Researcher: The binder covers a largely helical surface of a SprT-like family protein from Nitrososphaerota, where aromatic and aliphatic side chains lie among charged ones.

The target sequence is: MKRELNDIFKAYIVQLIIDKKTEKAIESLSQFYEIRPPDIVVGTIKGKRRTVYAVYVHRESRIYCINSEIFYNPFIIMHEFYHHLRTTAGVHKGSEKHANMYARDFIDAYKTIINVGQKHEDA

The starting antibody Fv is: VH: EVQLVQSGAEVKKPGASVKVSCKASGYNFIFLTYHWVRQAPGQGLEWIGGIEPITGKAIYRRKFQGRVTMTADTSTSTVYMELSSLRSEDTAVYYCARELMGALAYWGQGTLVTVSS VL: DVQVTQSPSSLSASVGDRVTITCRSSQSLVDDYDDNQLSWYLHKPGKAPQLLIYEASIRASGVPDRFSGSGSGTDFTLTISSLQPEDFATYYCMQSYEDPFTFGQGTKVEIK

Predicted starting complex, target first:
Amino acid sequence: MKRELNDIFKAYIVQLIIDKKTEKAIESLSQFYEIRPPDIVVGTIKGKRRTVYAVYVHRESRIYCINSEIFYNPFIIMHEFYHHLRTTAGVHKGSEKHANMYARDFIDAYKTIINVGQKHEDA
Amino acid sequence: EVQLVQSGAEVKKPGASVKVSCKASGYNFIFLTYHWVRQAPGQGLEWIGGIEPITGKAIYRRKFQGRVTMTADTSTSTVYMELSSLRSEDTAVYYCARELMGALAYWGQGTLVTVSS
Amino acid sequence: DVQVTQSPSSLSASVGDRVTITCRSSQSLVDDYDDNQLSWYLHKPGKAPQLLIYEASIRASGVPDRFSGSGSGTDFTLTISSLQPEDFATYYCMQSYEDPFTFGQGTKVEIK
């Protein structure tokens, strides 16, 4: 997906999750893509490996997070949102590699914006 | 629901300028990218440029560089395209469009600009 | 600049026909996510263009399933499986891999 999100928008989404506003982050991002937002809950799914921190279940359009720490983890939330984004197009194109790239793009944008803010305060 | 509503038709003389507006409805205006595309009579679609309202950054096709200016007004959710030093070959229907997933998913109704001597 | 070239420039067809239009790019349109940055549009005189297909193969919302896109890299195809009366129009491909975005020359689909 070469379609580029603006770094300020990515940083805004990450900031919402850091501020424990994960549902607002998901809603805002879904509005940007003009898709139905996924549900997100703390819970486990029978049959999933214990090492799975989060999973997206396409037939429920839902992200399951193993606990609240994961529920507010920007990297993991963006990773699972990518699977939602690529599943709702009717084609399962999502890969773990691209989900990680997507999540890293958001984290890197956030770090970039914070560094600019620190530079202005130092000046 | 996204709508892009453009300003009305314009008749101009060679050498004049024209400024076309495109008002977006909905939310997230500042974070979206908007494009301008034209179609001259008997011709195909031609991309003119695009603007990112949050940064004010615009990119123009080389042939229009120096004659086109794109701006955005976040308070009114409106993007503008101004084309100067008009020539008869600039007669066209001008469209604004909104980018989604690398494509132009939503289009304005078009604005006819006629340049005649 | 990336150039895209359509073929044919025009065609005549009857309602119910299968129609195939090709688009060839001067370079690969595959991005870092392995997605093809190519889209297809329908355009009728007096109306705004309408997005049909994005990322080479994904139908836009509300587009009938008789429209399909395929291809990767430099060679792309739009297929209309059973042409309907409302499908007589000019079709364009567009690349969005890099600025400036560029359209193909168009393919006019006319009633036979």

How do the two meet?

Modeller: All structures and effects here are computed rather than measured, with each outcome resting on a structure prediction model's interface score. HC and LC mark the binder's heavy and light chains, numbered sequentially rather than by an antibody scheme.

CDR-H1 and CDR-H2 cover a hydrophobic patch made of target I8, F9 and F32. CDR-H3 surrounds target E34. In CDR-L1, LC Y33 lies among target Y82, H98, M101 and Y102, while LC D35, joined by LC E55 from CDR-L2, pairs with target R86.

Researcher: What happens with HC N28->T in CDR-H1 and HC I54->L in CDR-H2?

Modeller: This variant is inferior by the score, so the start remains the current lead. HC N28 only grazes target S28, Q31 and F32, and HC I54 rests against target I8. The variant cannot be placed reliably on the target, so there are no new contacts to explain the loss or assign it to either replacement.

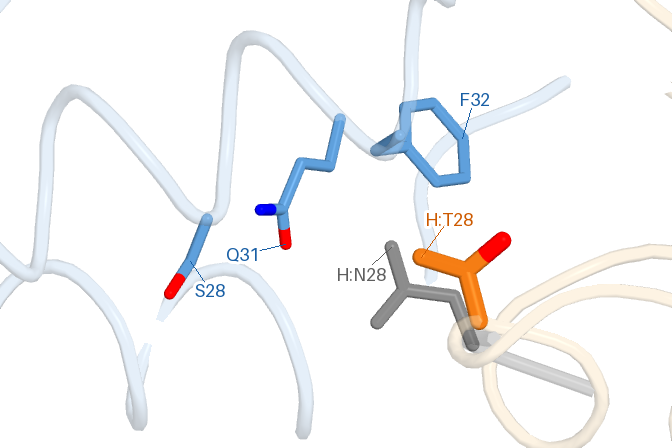
HC N28->T beside target S28, Q31 and F32, with the old side chain gray, the new one orange and target residues blue. These views use one predicted model apiece and draw its polar contacts as dashes; some don't hold up in repeat predictions, and the text doesn't count them.

Researcher: And HC I54->M alone?

Modeller: Predicted binding is far weaker. Again the model settles on no dependable arrangement. Isoleucine is compact and branches close to the backbone, so it may fit against target I8 in a way that neither flexible methionine nor differently branched leucine reproduces. HC I54 stays.

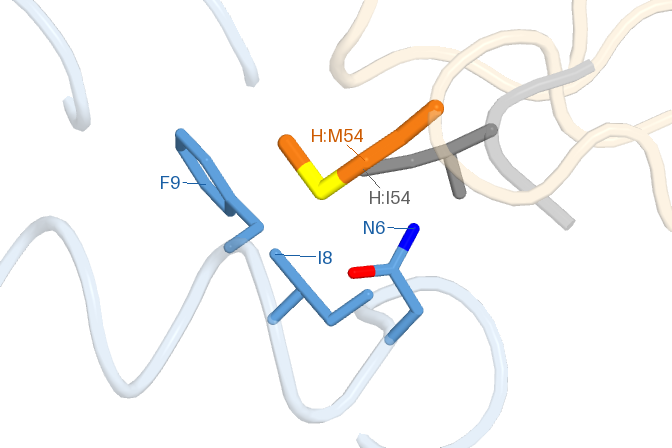
HC I54->M with target N6, I8 and F9.

Researcher: What does HC L32->Y do in CDR-H1?

Modeller: Predicted affinity rises sharply, and this becomes the current lead. Leucine simply leans on target F32. Tyrosine keeps that contact and adds a hydrogen bond to the same residue's backbone, while neighboring HC F31 now reaches target F32 too. The likely advantage is a ring that covers the hydrophobic patch and carries a hydroxyl able to anchor it.

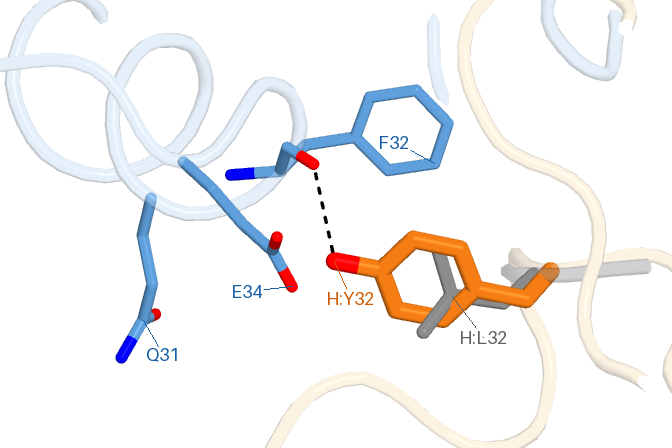
HC L32->Y with target Q31, F32 and E34.

Researcher: How about HC Y27->S and HC F31->M in CDR-H1, with LC D32->N in CDR-L1?

Modeller: The combination is predicted to be damaging and is dropped. HC S27 hydrogen-bonds to target Q31 where the tyrosine lies against it. HC F31 spans target I8, F9 and F32, but methionine retains only F9. LC N32 settles against target M101, which the aspartate merely brushes. Elsewhere, HC I54 gains target N6 and HC L100 loses target Y33. Reduced aromatic coverage is a plausible cause, though no replacement is isolated.

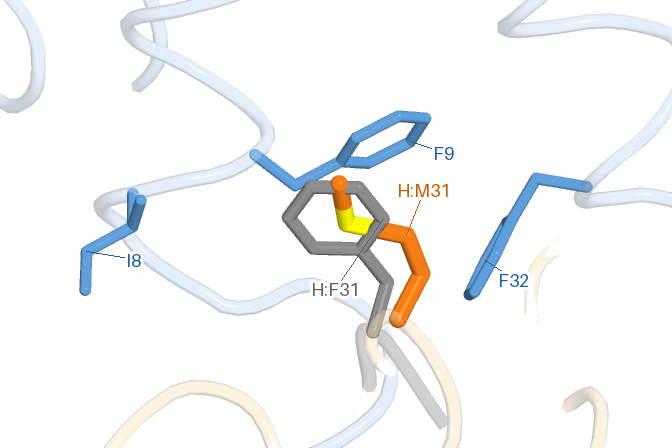
HC F31->M with target I8, F9 and F32.

Researcher: What about HC E52->S in CDR-H2 together with LC D32->W?

Modeller: That variant is much less likely to bind, by the model, and the current lead stands. HC E52 hydrogen-bonds to target N6, while LC D32 skims target M1, H98 and M101. Serine may be too short for that bond, or tryptophan too bulky for its site, but the variant's placement is too uncertain to tell.

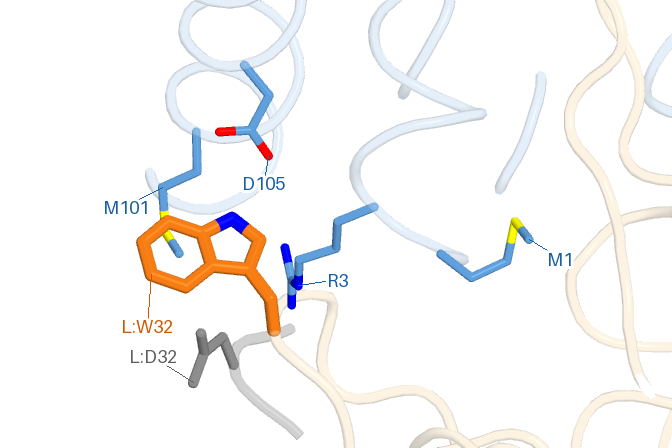
LC D32->W with target M1, R3, M101 and D105.

Researcher: How does HC R98->Y, in CDR-H3, fare?

Modeller: Predicted affinity falls steeply, so arginine is retained. Its salt bridge with target E34 becomes a hydrogen bond from a neutral tyrosine, and the binder shifts on the target. This suggests that the charge pair helps hold the whole Fv in position.

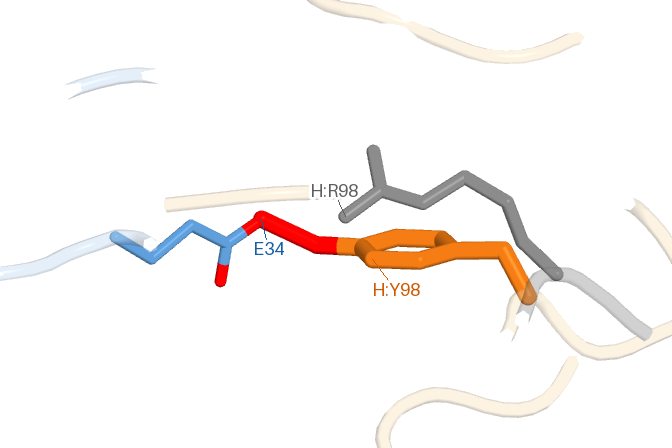
HC R98->Y with target E34.

Researcher: Suppose HC F31->L comes with LC Y97->V and LC D99->E, both in CDR-L3?

Modeller: The set is predicted to be tolerated, with no real change, and is not carried forward. HC L31 keeps target F9 and F32 but lets go of I8. LC V97 gives up the tyrosine's contact with target M1, and neither acid at LC position 99 has a steady partner. HC I54 picks up target N6. The lost contacts seem dispensable in this setting.

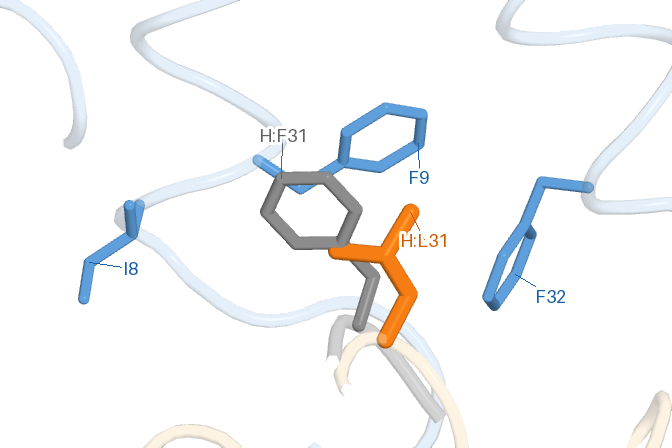
HC F31->L with target I8, F9 and F32.

Researcher: And HC F31->Y with HC A105->K in CDR-H3 and LC Y97->L?

Modeller: This variant is superior by the score, and all three replacements enter the current lead. HC Y31 keeps a ring against target F9 and F32, though not I8. HC K105 forms a salt bridge with target E34, where alanine has no lasting contact. LC L97 trades contact with target M1 for a hydrogen bond from its own backbone to target R3, and the backbone of HC M101 gains one to target E4. The extra positive charge beside target E34 is an appealing explanation, but the credit belongs to the set.

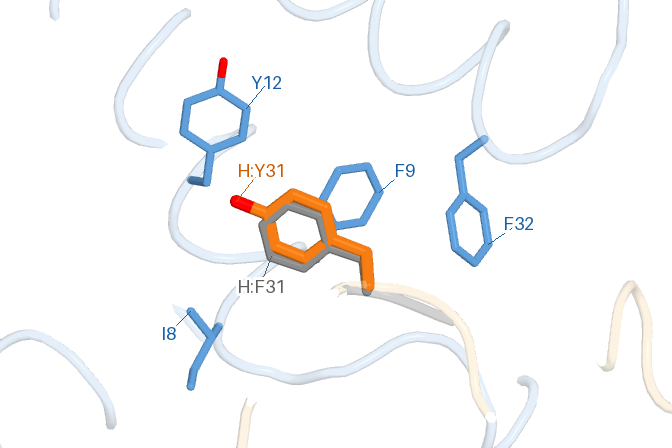
HC F31->Y with target I8, F9, Y12 and F32.

Researcher: What follows from HC N28->L and HC I30->E in CDR-H1?

Modeller: Predicted binding is stronger, and the pair joins the current lead. HC N28, by now hydrogen-bonded to target Q31, gives way to a leucine that nestles against target Q31 and F32. HC position 30 makes no consistent contact as either residue. Leucine may extend the nonpolar cover over target F32, although an indirect contribution from the glutamate cannot be excluded.

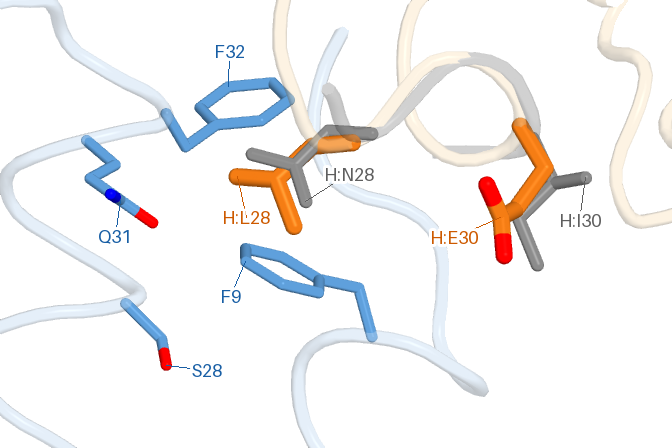
HC N28->L and HC I30->E with target F9, S28, Q31 and F32.

Researcher: What about HC L28->I, HC L100->K in CDR-H3, and LC D99->I?

Modeller: Together they are predicted to be severely damaging, and none is kept. HC I28 holds target F32 but loses Q31. HC L100 lies along target F32, Y33 and E34, whereas lysine leaves F32, bonds to the backbone of Y33 and pairs with E34. Meanwhile HC K105 loses its own bridge to target E34, so the lysines may be competing. LC I99 also removes the salt bridge that the aspartate makes with target R3 in the current lead. Any of these losses could matter.

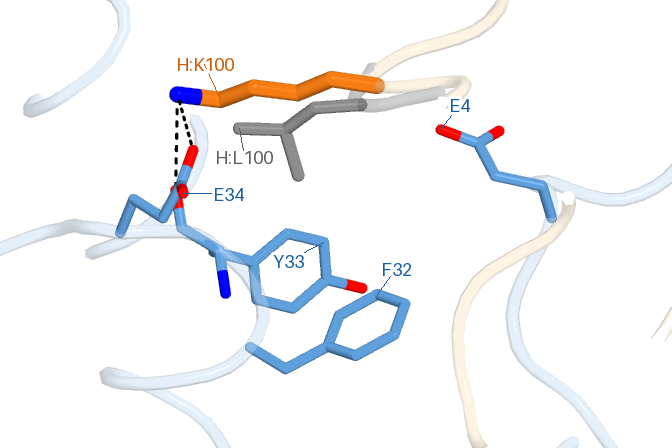
HC L100->K with target E4, F32, Y33 and E34.

Researcher: How do HC Y31->F and LC Y33->R compare?

Modeller: Predicted affinity falls, so both tyrosines stay. HC F31 keeps target F9 and bonds through its backbone to target N6, but loses target F32. LC R33 turns a hydrogen bond with target D105 into a salt bridge and retains both the contact with target M101 and the backbone bond to target H98. However, it forfeits the ring's fit against target Y82, H98 and Y102, and the bond to the backbone of Y102. That pocket probably suits a ring better than a charge, though the two replacements are not separated.

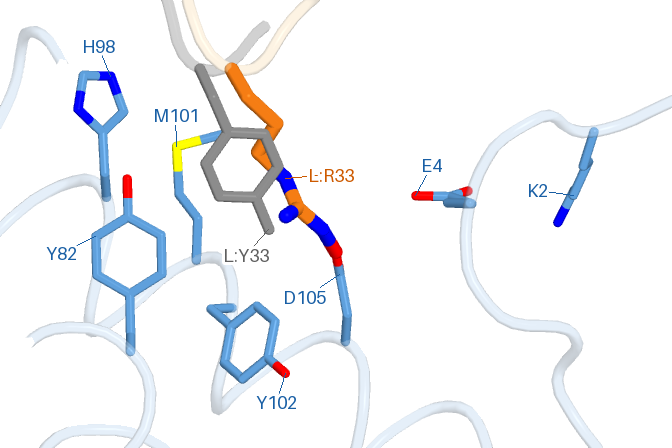
LC Y33->R with target Y82, H98, M101, Y102 and D105, along with K2 and E4.

Researcher: And LC Y54->W in the framework, with LC F101->D in CDR-L3?

Modeller: Predicted binding is essentially unchanged, as is the current lead. LC W54 rests on target A89 instead of hydrogen-bonding to its backbone. LC D101 forms a salt bridge with target R3 in place of the phenylalanine's contact, and HC M101 gains target L85. These look like roughly even exchanges.

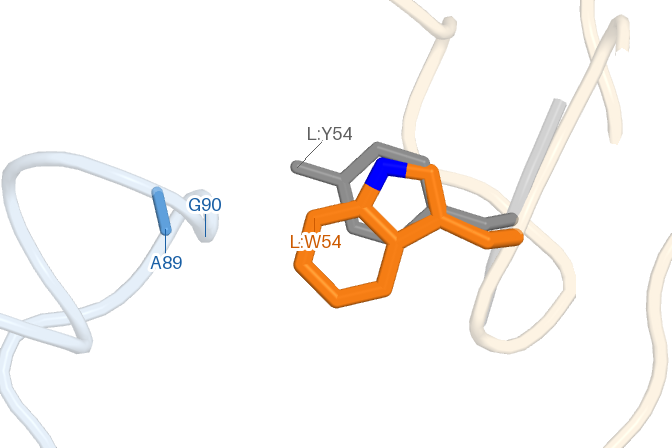
LC Y54->W with target A89 and G90.

Researcher: What does HC L28->V do by itself?

Modeller: It is inferior by the score, and leucine remains. Valine loses steady contact with target Q31 and F32, even as HC Y27 reaches target F32 and HC I54 reaches target N6. Being hydrophobic is apparently not enough here: the side chain seems to need leucine's reach.

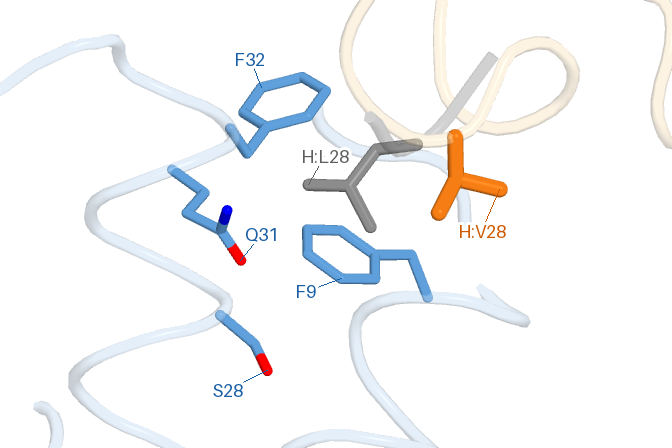
HC L28->V with target F9, S28, Q31 and F32.

Researcher: What if HC R98->Y is paired with LC E55->D in CDR-L2?

Modeller: Predicted binding is weaker, and neither is adopted. Tyrosine again reduces the salt bridge with target E34 to a hydrogen bond. LC D55 keeps its charge but loses the bridge to target R86, presumably because it is one carbon shorter. LC Y33 also loses its backbone bond to target H98. The earlier variant implicates HC Y98, while the aspartate's share is unknown.

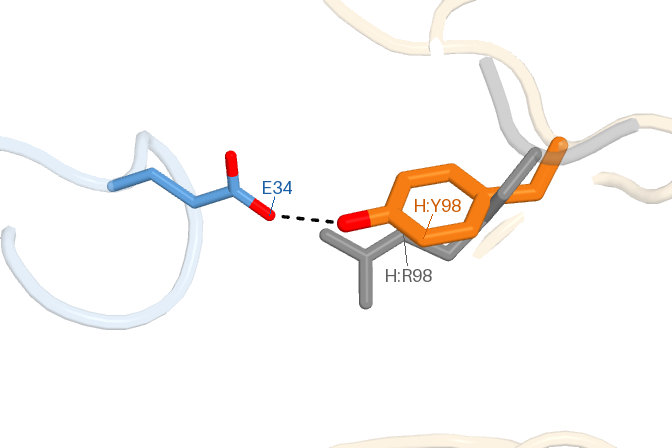
HC R98->Y beside target E34.

Researcher: How about HC Y106->R in CDR-H3?

Modeller: It is predicted to be tolerated but brings no gain, so tyrosine stays. HC Y106 both touches and hydrogen-bonds to target E34, and arginine substitutes a salt bridge. With HC R98 and HC K105 already there, another positive charge may only make up for the lost ring.

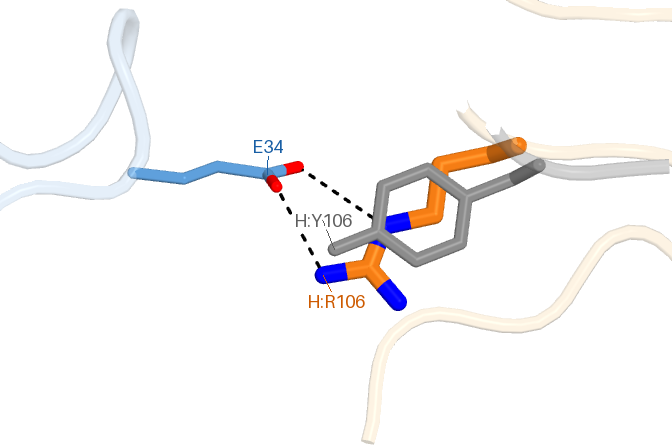
HC Y106->R with target E34.

Researcher: And HC Y32->W?

Modeller: The variant is less likely to bind, by the model, and is set aside. HC Y32 in the current lead bonds to the backbones of target Q31 and F32. Tryptophan still lies against target F32 and bonds to its backbone, but misses Q31, and HC L100 loses its contact with target F32. Tyrosine seems to offer the polar group leucine lacks without tryptophan's bulk.

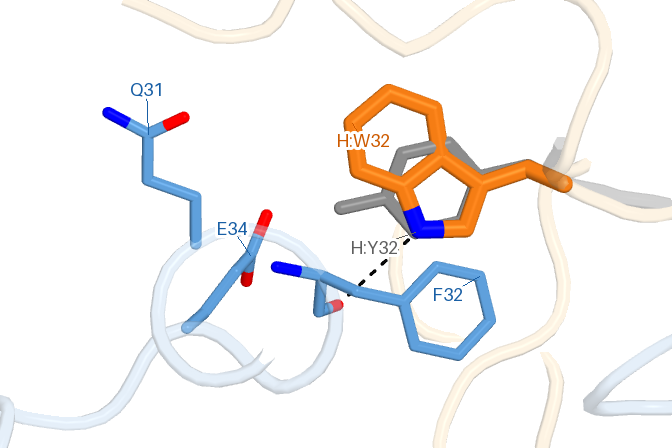
HC Y32->W with target Q31, F32 and E34.

Researcher: Which design comes out best overall?

Modeller: The one carrying HC N28->L, HC I30->E, HC F31->Y, HC L32->Y, HC A105->K and LC Y97->L. It is far superior to the start by the score, and its interface is predicted with confidence.

Its sequence is: VH: EVQLVQSGAEVKKPGASVKVSCKASGYLFEYYTYHWVRQAPGQGLEWIGGIEPITGKAIYRRKFQGRVTMTADTSTSTVYMELSSLRSEDTAVYYCARELMGALKYWGQGTLVTVSS VL: DVQVTQSPSSLSASVGDRVTITCRSSQSLVDDYDDNQLSWYLHKPGKAPQLLIYEASIRASGVPDRFSGSGSGTDFTLTISSLQPEDFATYYCMQSLEDPFTFGQGTKVEIK

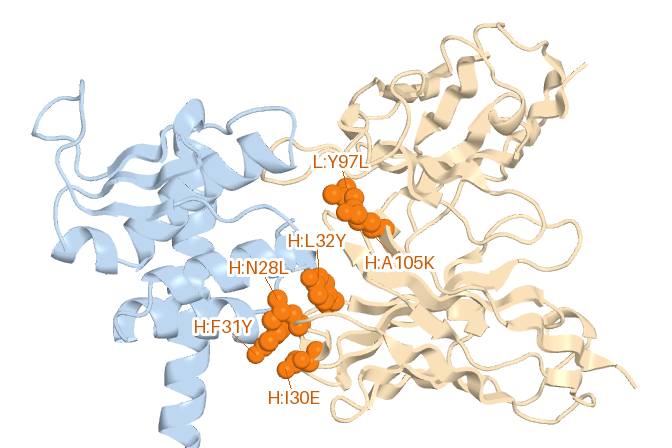
The whole final complex, with the target pale blue, the binder pale orange and side chains that differ from the start as orange spheres.

Researcher: So what does this target want from a binder?

Modeller: The predictions favor close nonpolar coverage of target I8, F9 and F32. The clearest preferences are tyrosine at HC position 32, which also bonds to the target backbone, leucine at HC 28 and isoleucine at HC 54. HC Y31 and HC L100 complete that cover, though their evidence comes from combined replacements.

At target E34 they favor HC R98, supported by HC K105, with either tyrosine or arginine at HC 106. Less certainly, they favor keeping LC Y33 in its aromatic pocket, LC E55 opposite target R86, LC D99 opposite target R3 and HC E52 beside target N6.

They argue against shortening HC L28, enlarging HC Y32, putting methionine at HC 54 or exchanging HC R98 for tyrosine. A new salt bridge offers no assured gain in predicted affinity when it displaces a side chain that already fits closely against the target.